Edits to an antibody Fv against a DUF6538 domain-containing protein from Microvirga

Target sequence: MVLKMASPWKDPKSGVFYLRVRVPTDLRAKVKGQTIGLPIGDKIVQAKAGETVKASLRTRDPREAKVRFSTALTALNDYWEAVRKGSQRLS

Starting design: VH: EVQLQESGPGLVKPSETLSLTCTVSGDSGGLDHWNWIRQPPGRALEWMGYISKSGSTYYSLSLRSRITISRDTSKNQYSLRLSSVTAADTAMYYCALGIFFWFVLLYWGQGTTVTVSS VL: DIVLTQSPSSLSASVGDRVTITCRASESLKFYSFNRLHWFQQKPGKAPKLLIYLATKRYSGVPSRFSGSGSGTDFTLTISSLQPEDFATYYCQQYRYGPYTFGQGTKLEIK

Here is the predicted structure of the unmutated complex.
Amino acid sequence: MVLKMASPWKDPKSGVFYLRVRVPTDLRAKVKGQTIGLPIGDKIVQAKAGETVKASLRTRDPREAKVRFSTALTALNDYWEAVRKGSQRLS
Amino acid sequence: EVQLQESGPGLVKPSETLSLTCTVSGDSGGLDHWNWIRQPPGRALEWMGYISKSGSTYYSLSLRSRITISRDTSKNQYSLRLSSVTAADTAMYYCALGIFFWFVLLYWGQGTTVTVSS
Amino acid sequence: DIVLTQSPSSLSASVGDRVTITCRASESLKFYSFNRLHWFQQKPGKAPKLLIYLATKRYSGVPSRFSGSGSGTDFTLTISSLQPEDFATYYCQQYRYGPYTFGQGTKLEIK
């Protein structure tokens, strides 16, 4: 069986791709309601943390969406790790 | 969309306190670090300090004994006070708004010149 | 404190030239997956404008002739074909560790 990796979600109405990722269970209470900036293309897109993080990848091109998703997911995983470790840079 | 404007006296006498206000207008969602940066004539930019959304302050080491940054959330303003000024404090002063976690200074005011002179 | 050293401090160039400006940090600016170095353009009497964030990412509205590269301690801003509006002073800035610092600037002048 092929392992399914997290991937961009395409809004069927607009054709625009989104990052849509579940907040880790261990962090949900700590980060609920916080706004997280994600580097997406030429902008830092603000997304609120609830049960999920949802952010537009600001593109209808699937190749560009994959690249933007990878960068934004990497940034989000860095944020999760910083919260777990109590990073001083969040100050 | 976010706009910042510095205001305050352009002339301050030596040994007195420099006092500036930054007024923020527009939607600042997700931005949570209000910074002061200065630039002496013909010289490099110098970061002075910030105040966070929670009210925590962080100051450059060279200015820590003389600087206070505060905010008034009801007026969407934040202020810089720099005590015991000398001619070395003559500069253009900017306020700038930073983005959480990445500390990217996305929005800058136009700047206001402060001259320290008798 | 993290010291940022830009090179050159000033540069004369002609329209159409390729320009390279370097920024060297006294210690690594990498924090997790990203380098916390940004590039700003400043014209006389104006506030700095963000050009490049996280070392390589062009900010909105910035022409494609601007690019950033580098990692760790060594970073480069490149202008591939200089335009008349590009004559300005360029600053690198780090936000890896406080106190946050700027490079001393690189003044780019018309030849």

All structures and binding effects here are computed, not measured in a laboratory. HC and LC mark the binder's heavy and light chains, each numbered sequentially; unmarked residues are the target's.

Trial 1. Q: LC Tyr32 packs against Asp78, Glu81 and Ala82, LC Ser60 contacts Asp42 and Lys43, and LC Arg36 has no steady partner. Say we engineered LC Y32Q, R36K and S60N into the starting design. Predicted gain, loss, or no real change in binding? A: A large loss. No reliable pose emerges, and the start remains the incumbent. Removing an aromatic ring from the target helix may contribute.

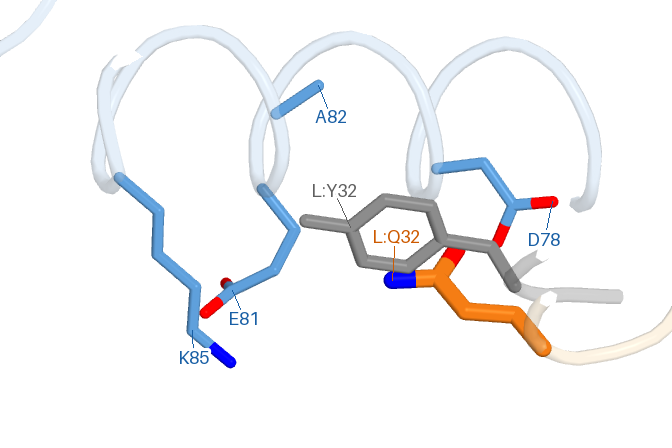
LC Y32Q overlaid on the earlier pose near Asp78, Glu81, Ala82 and Lys85, with the old side chain gray, the new orange and target residues blue. The close-ups each come from a single predicted structure, whose polar contacts are dashed; some don't hold up in repeat predictions, and the text doesn't count them.

Trial 2. Q: HC Ser52 has no steady contact, and LC Tyr97 grazes Arg89. Is predicted binding with HC S52N and LC Y97N stronger or weaker? A: Stronger, and both edits carry forward. HC Asn52 hydrogen-bonds to Ser91, which HC Tyr50 and HC Phe100 now also engage, while LC Asn97 makes no steady contact. A better hold on the target's tail is the likely reason, though neither edit is tested alone.

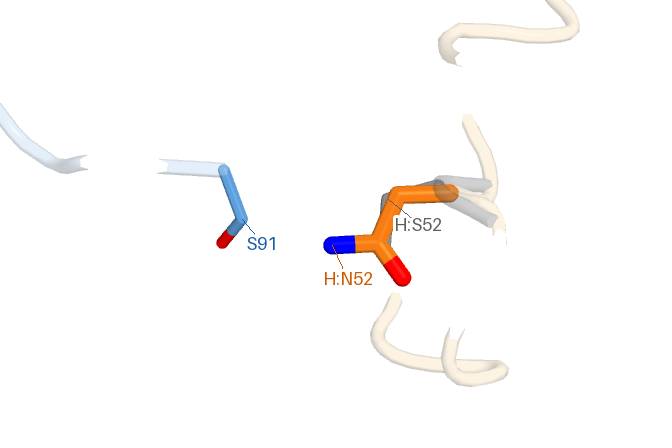
HC S52N beside Ser91, with the old binder overlaid on the new pose.

Trial 3. Q: HC Trp102 hydrogen-bonds to the Gly37 backbone and packs against Gly37, Pro39 and Ala75. LC Phe31 touches Ala82 and Gln88, and LC Tyr95 hydrogen-bonds to Arg89. Do HC W102G, LC F31N and LC Y95N lose or gain predicted affinity? A: They lose heavily, with no dependable pose. Stripping three contacting rings probably removes too much packing surface.

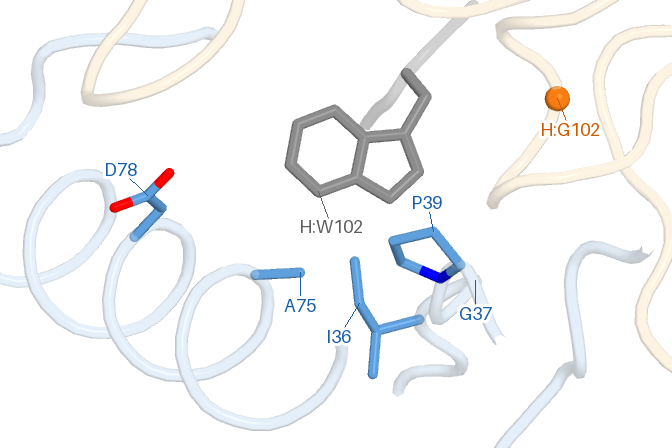
HC W102G overlaid on the earlier pose near Ile36, Gly37, Pro39, Ala75 and Asp78.

Trial 4. Q: HC Gly30 brushes Thr35 and Gln46, HC Phe103 brushes Gln88, and LC Tyr59 rests on Lys43. Say we introduce HC G30T, HC F103M and LC Y59F. Predicted gain, loss, or no real change? A: A large loss. HC Thr30 packs against Thr35 and Gln46, but HC Met103 finds no steady partner and LC Phe59 only skims Asp42. Neighbouring contacts with Gln88, Arg89 and Ser91 disappear, suggesting a loosened tail.

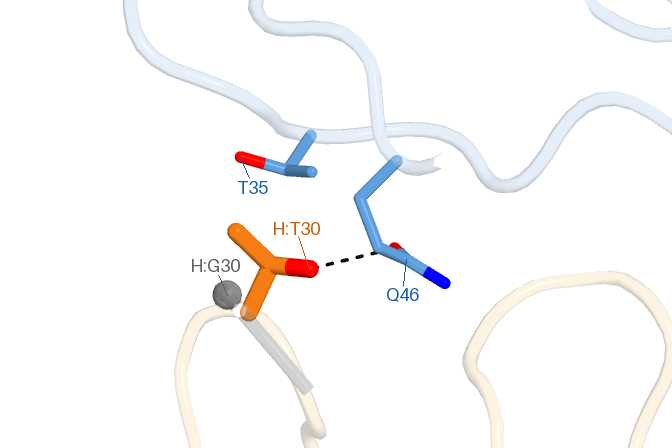
HC G30T beside Thr35 and Gln46.

Trial 5. Q: In CDR-L2, LC Lys57 packs against Pro39, LC Arg58 grazes Asp42, and LC Ser60 touches Asp42 and Lys43, with a backbone hydrogen bond to the former. Is modelled binding with LC K57T, R58Q and S60R stronger or weaker? A: Much weaker. LC Thr57 and LC Gln58 hardly reach the target. LC Arg60 keeps the backbone bond but sits near the target's Lys43 and Arg58, where like charges probably repel.

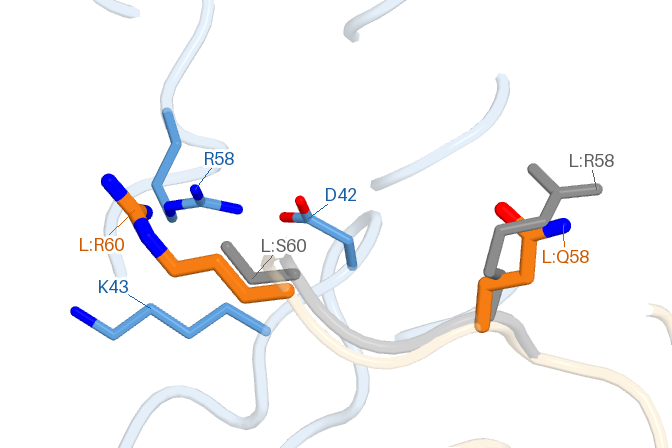
LC S60R and R58Q near the target's Asp42, Lys43 and Arg58.

Trial 6. Q: HC Gly30 skims Thr35 and Gln46, and HC Phe100 packs against Tyr79, Leu90 and Ser91. LC Tyr32 lies on the helix and hydrogen-bonds to Ser87. Do HC G30F, HC F100K and LC Y32F lose or gain predicted affinity? A: Neither, so the incumbent stays. HC Phe30 adds contacts with Gly37, Ile44 and Gln46, while HC Lys100 trades its packing for a hydrogen bond to Gln34; these may offset each other. LC Phe32 keeps the helix contacts, suggesting the ring matters more than the hydroxyl.

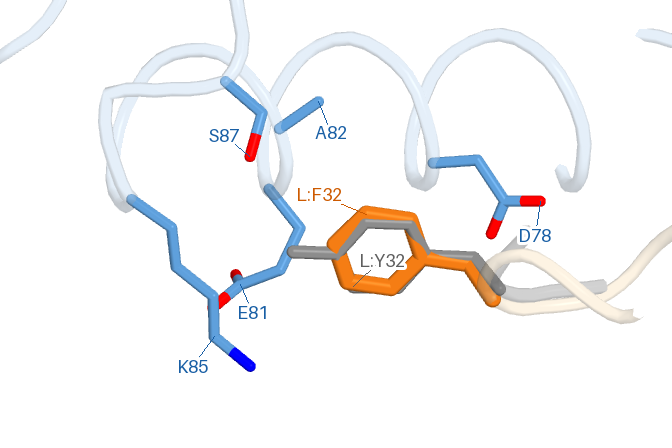
LC Y32F near Asp78, Glu81, Ala82, Lys85 and Ser87.

Trial 7. Q: HC Leu31 packs against Gln46, and LC Ser33 hydrogen-bonds to Asp78 through both backbone and side chain. Say we make HC L31V and LC S33D. Predicted gain, loss, or no real change? A: A large loss. Neither new residue holds a steady contact. Aspartate lacks serine's hydroxyl donor and would probably repel Asp78, though the shorter HC Val31 may share the cost.

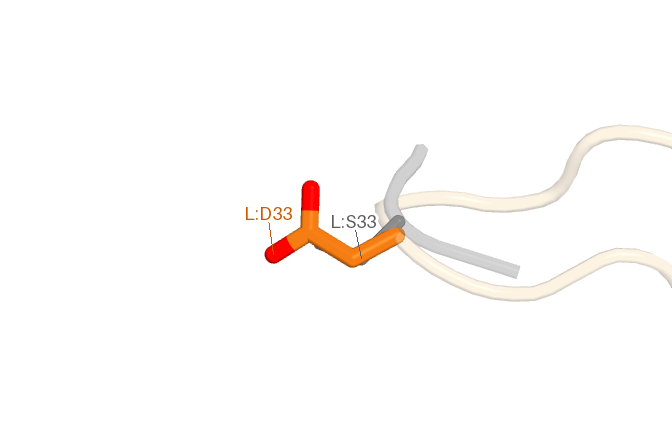
LC S33D with the old binder overlaid on the new pose and no target residue near enough to draw.

Trial 8. Q: LC Tyr32 contacts the helix and Ser87, LC Ser33 bonds to Asp78, and LC Tyr59 rests on Lys43. Is predicted binding with LC Y32H, S33T and Y59W stronger or weaker? A: Much weaker, with no trustworthy pose. Threonine retains a hydroxyl, but its methyl might crowd the Asp78 site. The other edits could equally be responsible.

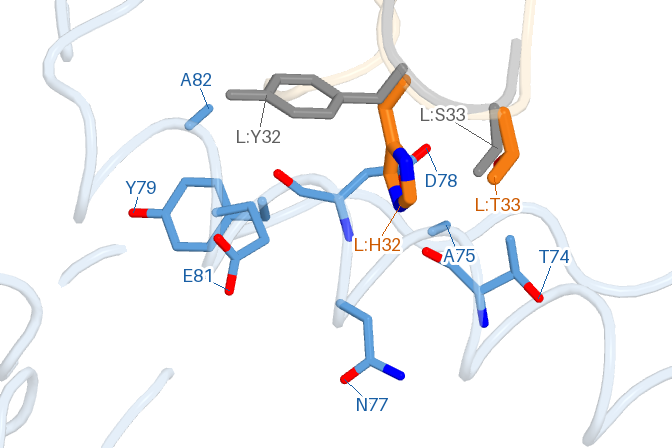
LC Y32H and S33T overlaid on the earlier pose along the helix around Asp78, Glu81 and Ala82.

Trial 9. Q: HC Tyr50 hydrogen-bonds to the Ser91 backbone, and LC Arg36 to Gln88. Do HC Y50R and LC R36N lose or gain predicted affinity? A: Neither, and they are not kept. HC Arg50 preserves the Ser91 bond, while LC Asn36 merely brushes Arg89. CDR-H3 gains backbone bonds to Gly37 and Arg89 but sheds some packing, plausibly an even exchange.

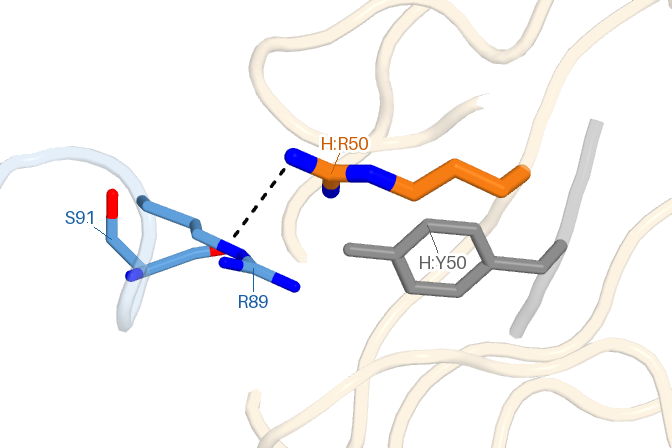
HC Y50R near Arg89 and Ser91.

Trial 10. Q: HC Phe100 packs against Tyr79, Leu90 and Ser91, and HC Phe101 against Ile36, Asp78, Tyr79 and Ala82. Say we try HC F100K and F101L. Predicted gain, loss, or no real change? A: A loss. HC Lys100 hydrogen-bonds to Gln34, Gly37 and Leu90. HC Leu101 keeps Ile36 and Tyr79 and adds a backbone bond to Gln88, but drops Asp78 and Ala82. Since HC F100K is tolerated in trial 6, the smaller leucine is suspect, although that trial's other edits may have compensated.

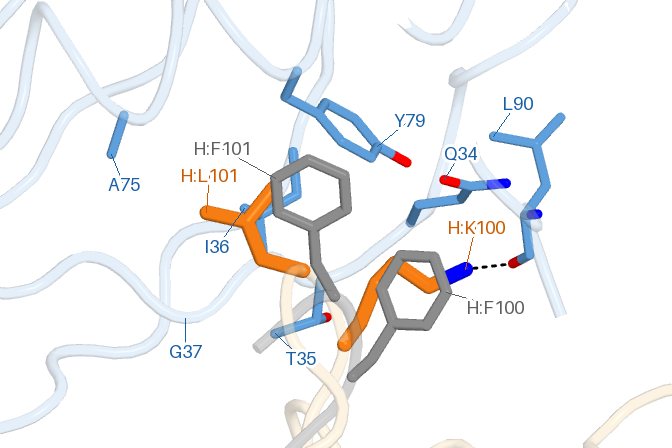
HC F100K and F101L near Gln34, Ile36, Gly37, Tyr79 and Leu90.

Trial 11. Q: HC Gly30 grazes Thr35 and Gln46, HC Val104 packs against Ile44, and LC Lys57 against Pro39. Is modelled binding with HC G30I, HC V104I and LC K57Y stronger or weaker? A: Stronger, and all three join the incumbent. HC Ile30 packs against Ile36 and Gln46, HC Gly29 gains a backbone bond to Gln46, and LC Tyr57 reaches Thr71. HC Ile104 only skims Ile44. Added packing on both strands and helix may explain the gain, but no edit earns sole credit.

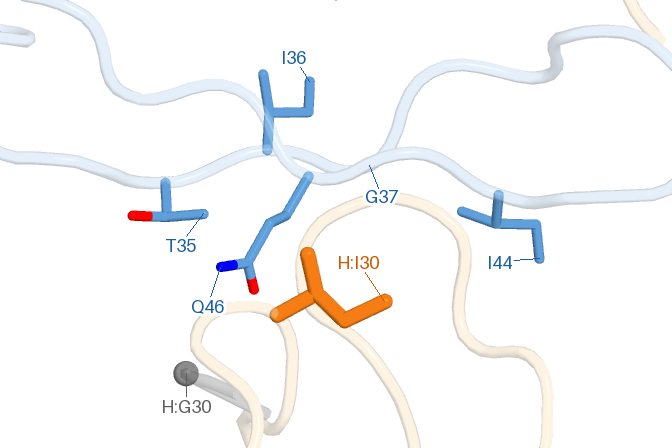
HC G30I near Thr35, Ile36, Gly37, Ile44 and Gln46, with the old binder overlaid on the new pose.

Trial 12. Q: HC Phe100 now touches Gln34, Tyr79, Leu90 and Ser91, while LC Tyr59 brushes Asp42 and Ile44. Do HC F100M and LC Y59F lose or gain predicted affinity? A: Neither; the incumbent stands. HC Met100 retains Tyr79 and Leu90, so a flexible hydrophobic chain apparently suffices. LC Phe59 stays peripheral, making it a less likely cause of trial 4's loss.

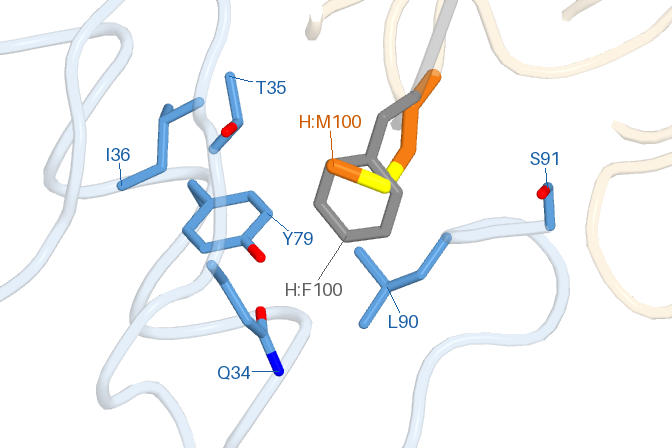
HC F100M near Gln34, Tyr79, Leu90 and Ser91.

Trial 13. Q: HC Ile30 packs against Ile36 and Gln46, and LC Asn97 has no steady partner. Say we add HC I30Q and LC N97D. Predicted gain, loss, or no real change? A: No real change, so neither is kept. HC Gln30 holds only Gln46, and LC Asp97 grazes Arg89 without forming a salt bridge. HC Gly29 and HC Tyr50 lose hydrogen bonds, so the contacts do not readily explain the tie.

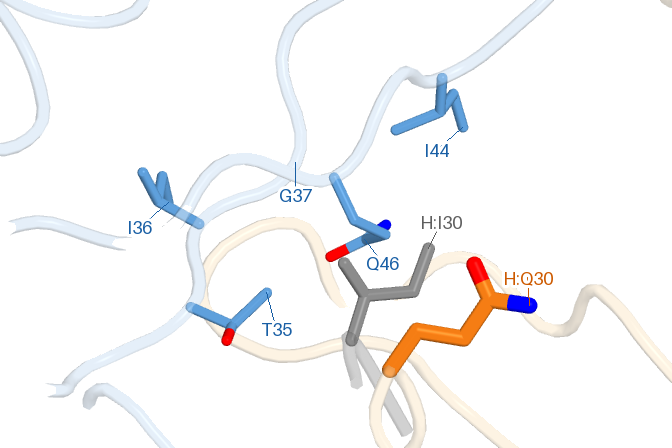
HC I30Q near Thr35, Ile36, Gly37, Ile44 and Gln46.

Trial 14. Q: HC Phe100 contacts Gln34, Tyr79, Leu90 and Ser91, and LC Phe34 lies against Thr71, Thr74, Ala75 and Asp78. Is predicted binding with HC F100I and LC F34Y stronger or weaker? A: Weaker. LC Tyr34 keeps most of its packing and hydrogen-bonds to the Thr71 backbone, but HC Ile100 only brushes Thr35 and Gly37. Short, branched isoleucine may fit poorly where longer side chains find partners.

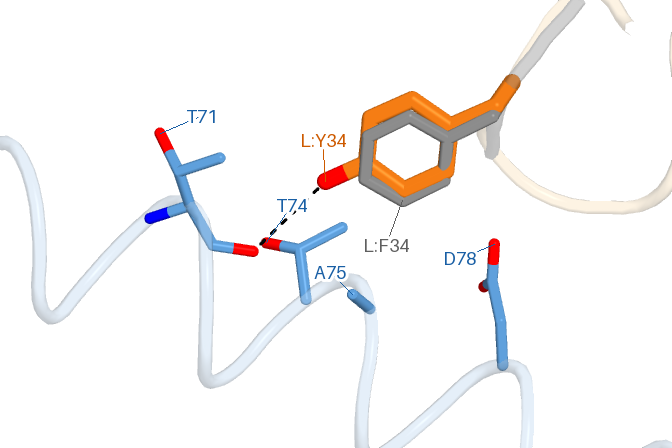
LC F34Y beside Thr71, Thr74, Ala75 and Asp78.

Trial 15. Q: HC Trp102 bonds to the Gly37 backbone and packs against Ala75, while LC Ser33 bonds to Asp78. Do HC W102R and LC S33Q lose or gain predicted affinity? A: They lose heavily, and no reliable pose emerges. Both new side chains can donate hydrogen bonds, so shape, or charge in a nonpolar spot, may be the obstacle.

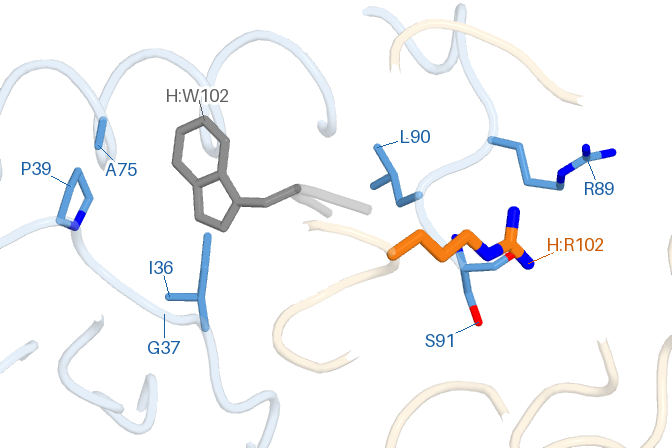
HC W102R overlaid on the earlier pose near Ile36, Gly37, Pro39 and Ala75.

Trial 16. Q: HC Ile30 touches Ile36 and Gln46, and LC Tyr59 skims Asp42 and Ile44. Say we make HC I30Y and LC Y59R. Predicted gain, loss, or no real change? A: No real change; the incumbent stays. HC Tyr30 spreads across Thr35, Ile36, Gly37, Ile44 and Gln46 and bonds to the Ile44 backbone, while LC Arg59 only grazes Asp42. The broader contact brings no evident net benefit.

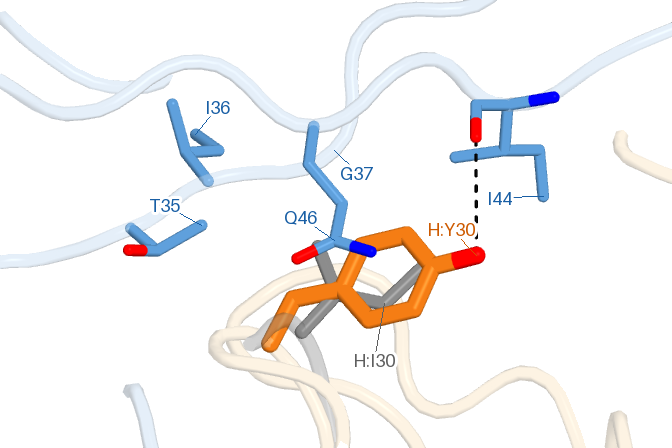
HC I30Y near Thr35, Ile36, Gly37, Ile44 and Gln46.

The best design is trial 11's, carrying HC G30I, S52N and V104I with LC K57Y and Y97N. It is predicted to bind far better than the start, with a confidently modelled interface.

Final design: VH: EVQLQESGPGLVKPSETLSLTCTVSGDSGILDHWNWIRQPPGRALEWMGYINKSGSTYYSLSLRSRITISRDTSKNQYSLRLSSVTAADTAMYYCALGIFFWFILLYWGQGTTVTVSS VL: DIVLTQSPSSLSASVGDRVTITCRASESLKFYSFNRLHWFQQKPGKAPKLLIYLATYRYSGVPSRFSGSGSGTDFTLTISSLQPEDFATYYCQQYRNGPYTFGQGTKLEIK

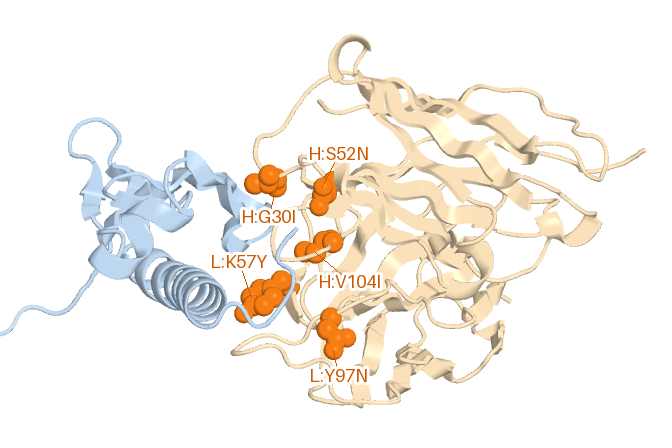
The final complex, with the target pale blue, the binder pale orange and side chains that differ from the start as orange spheres.

What do the predictions favor against this target? Every trial combines edits, so preferences at single positions are inferences. On the helix from Thr71 to Ala82, they favor aromatic packing: phenylalanine at HC 101 and LC 34, tyrosine or phenylalanine at LC 32, and tryptophan at HC 102, which also bonds to the Gly37 backbone. Asp78 is best met by the small hydroxyl of LC Ser33. Every variant replacing that serine or HC Trp102 fares far worse.

At the tail, the predictions favor hydrogen-bonding side chains at HC 50 and HC 52 for Ser91, LC Tyr95 for Arg89, and phenylalanine or methionine at HC 100 against Tyr79 and Leu90. Along the strands, HC 30 accepts isoleucine, glutamine or tyrosine near Gln46. LC Tyr57 adds packing on Thr71, and LC Ser60 suits the Asp42 loop.

The changes to avoid are an acid facing Asp78, a positive charge at LC 60 near the target's Lys43 and Arg58, isoleucine at HC 100, and stripping the central aromatic rings.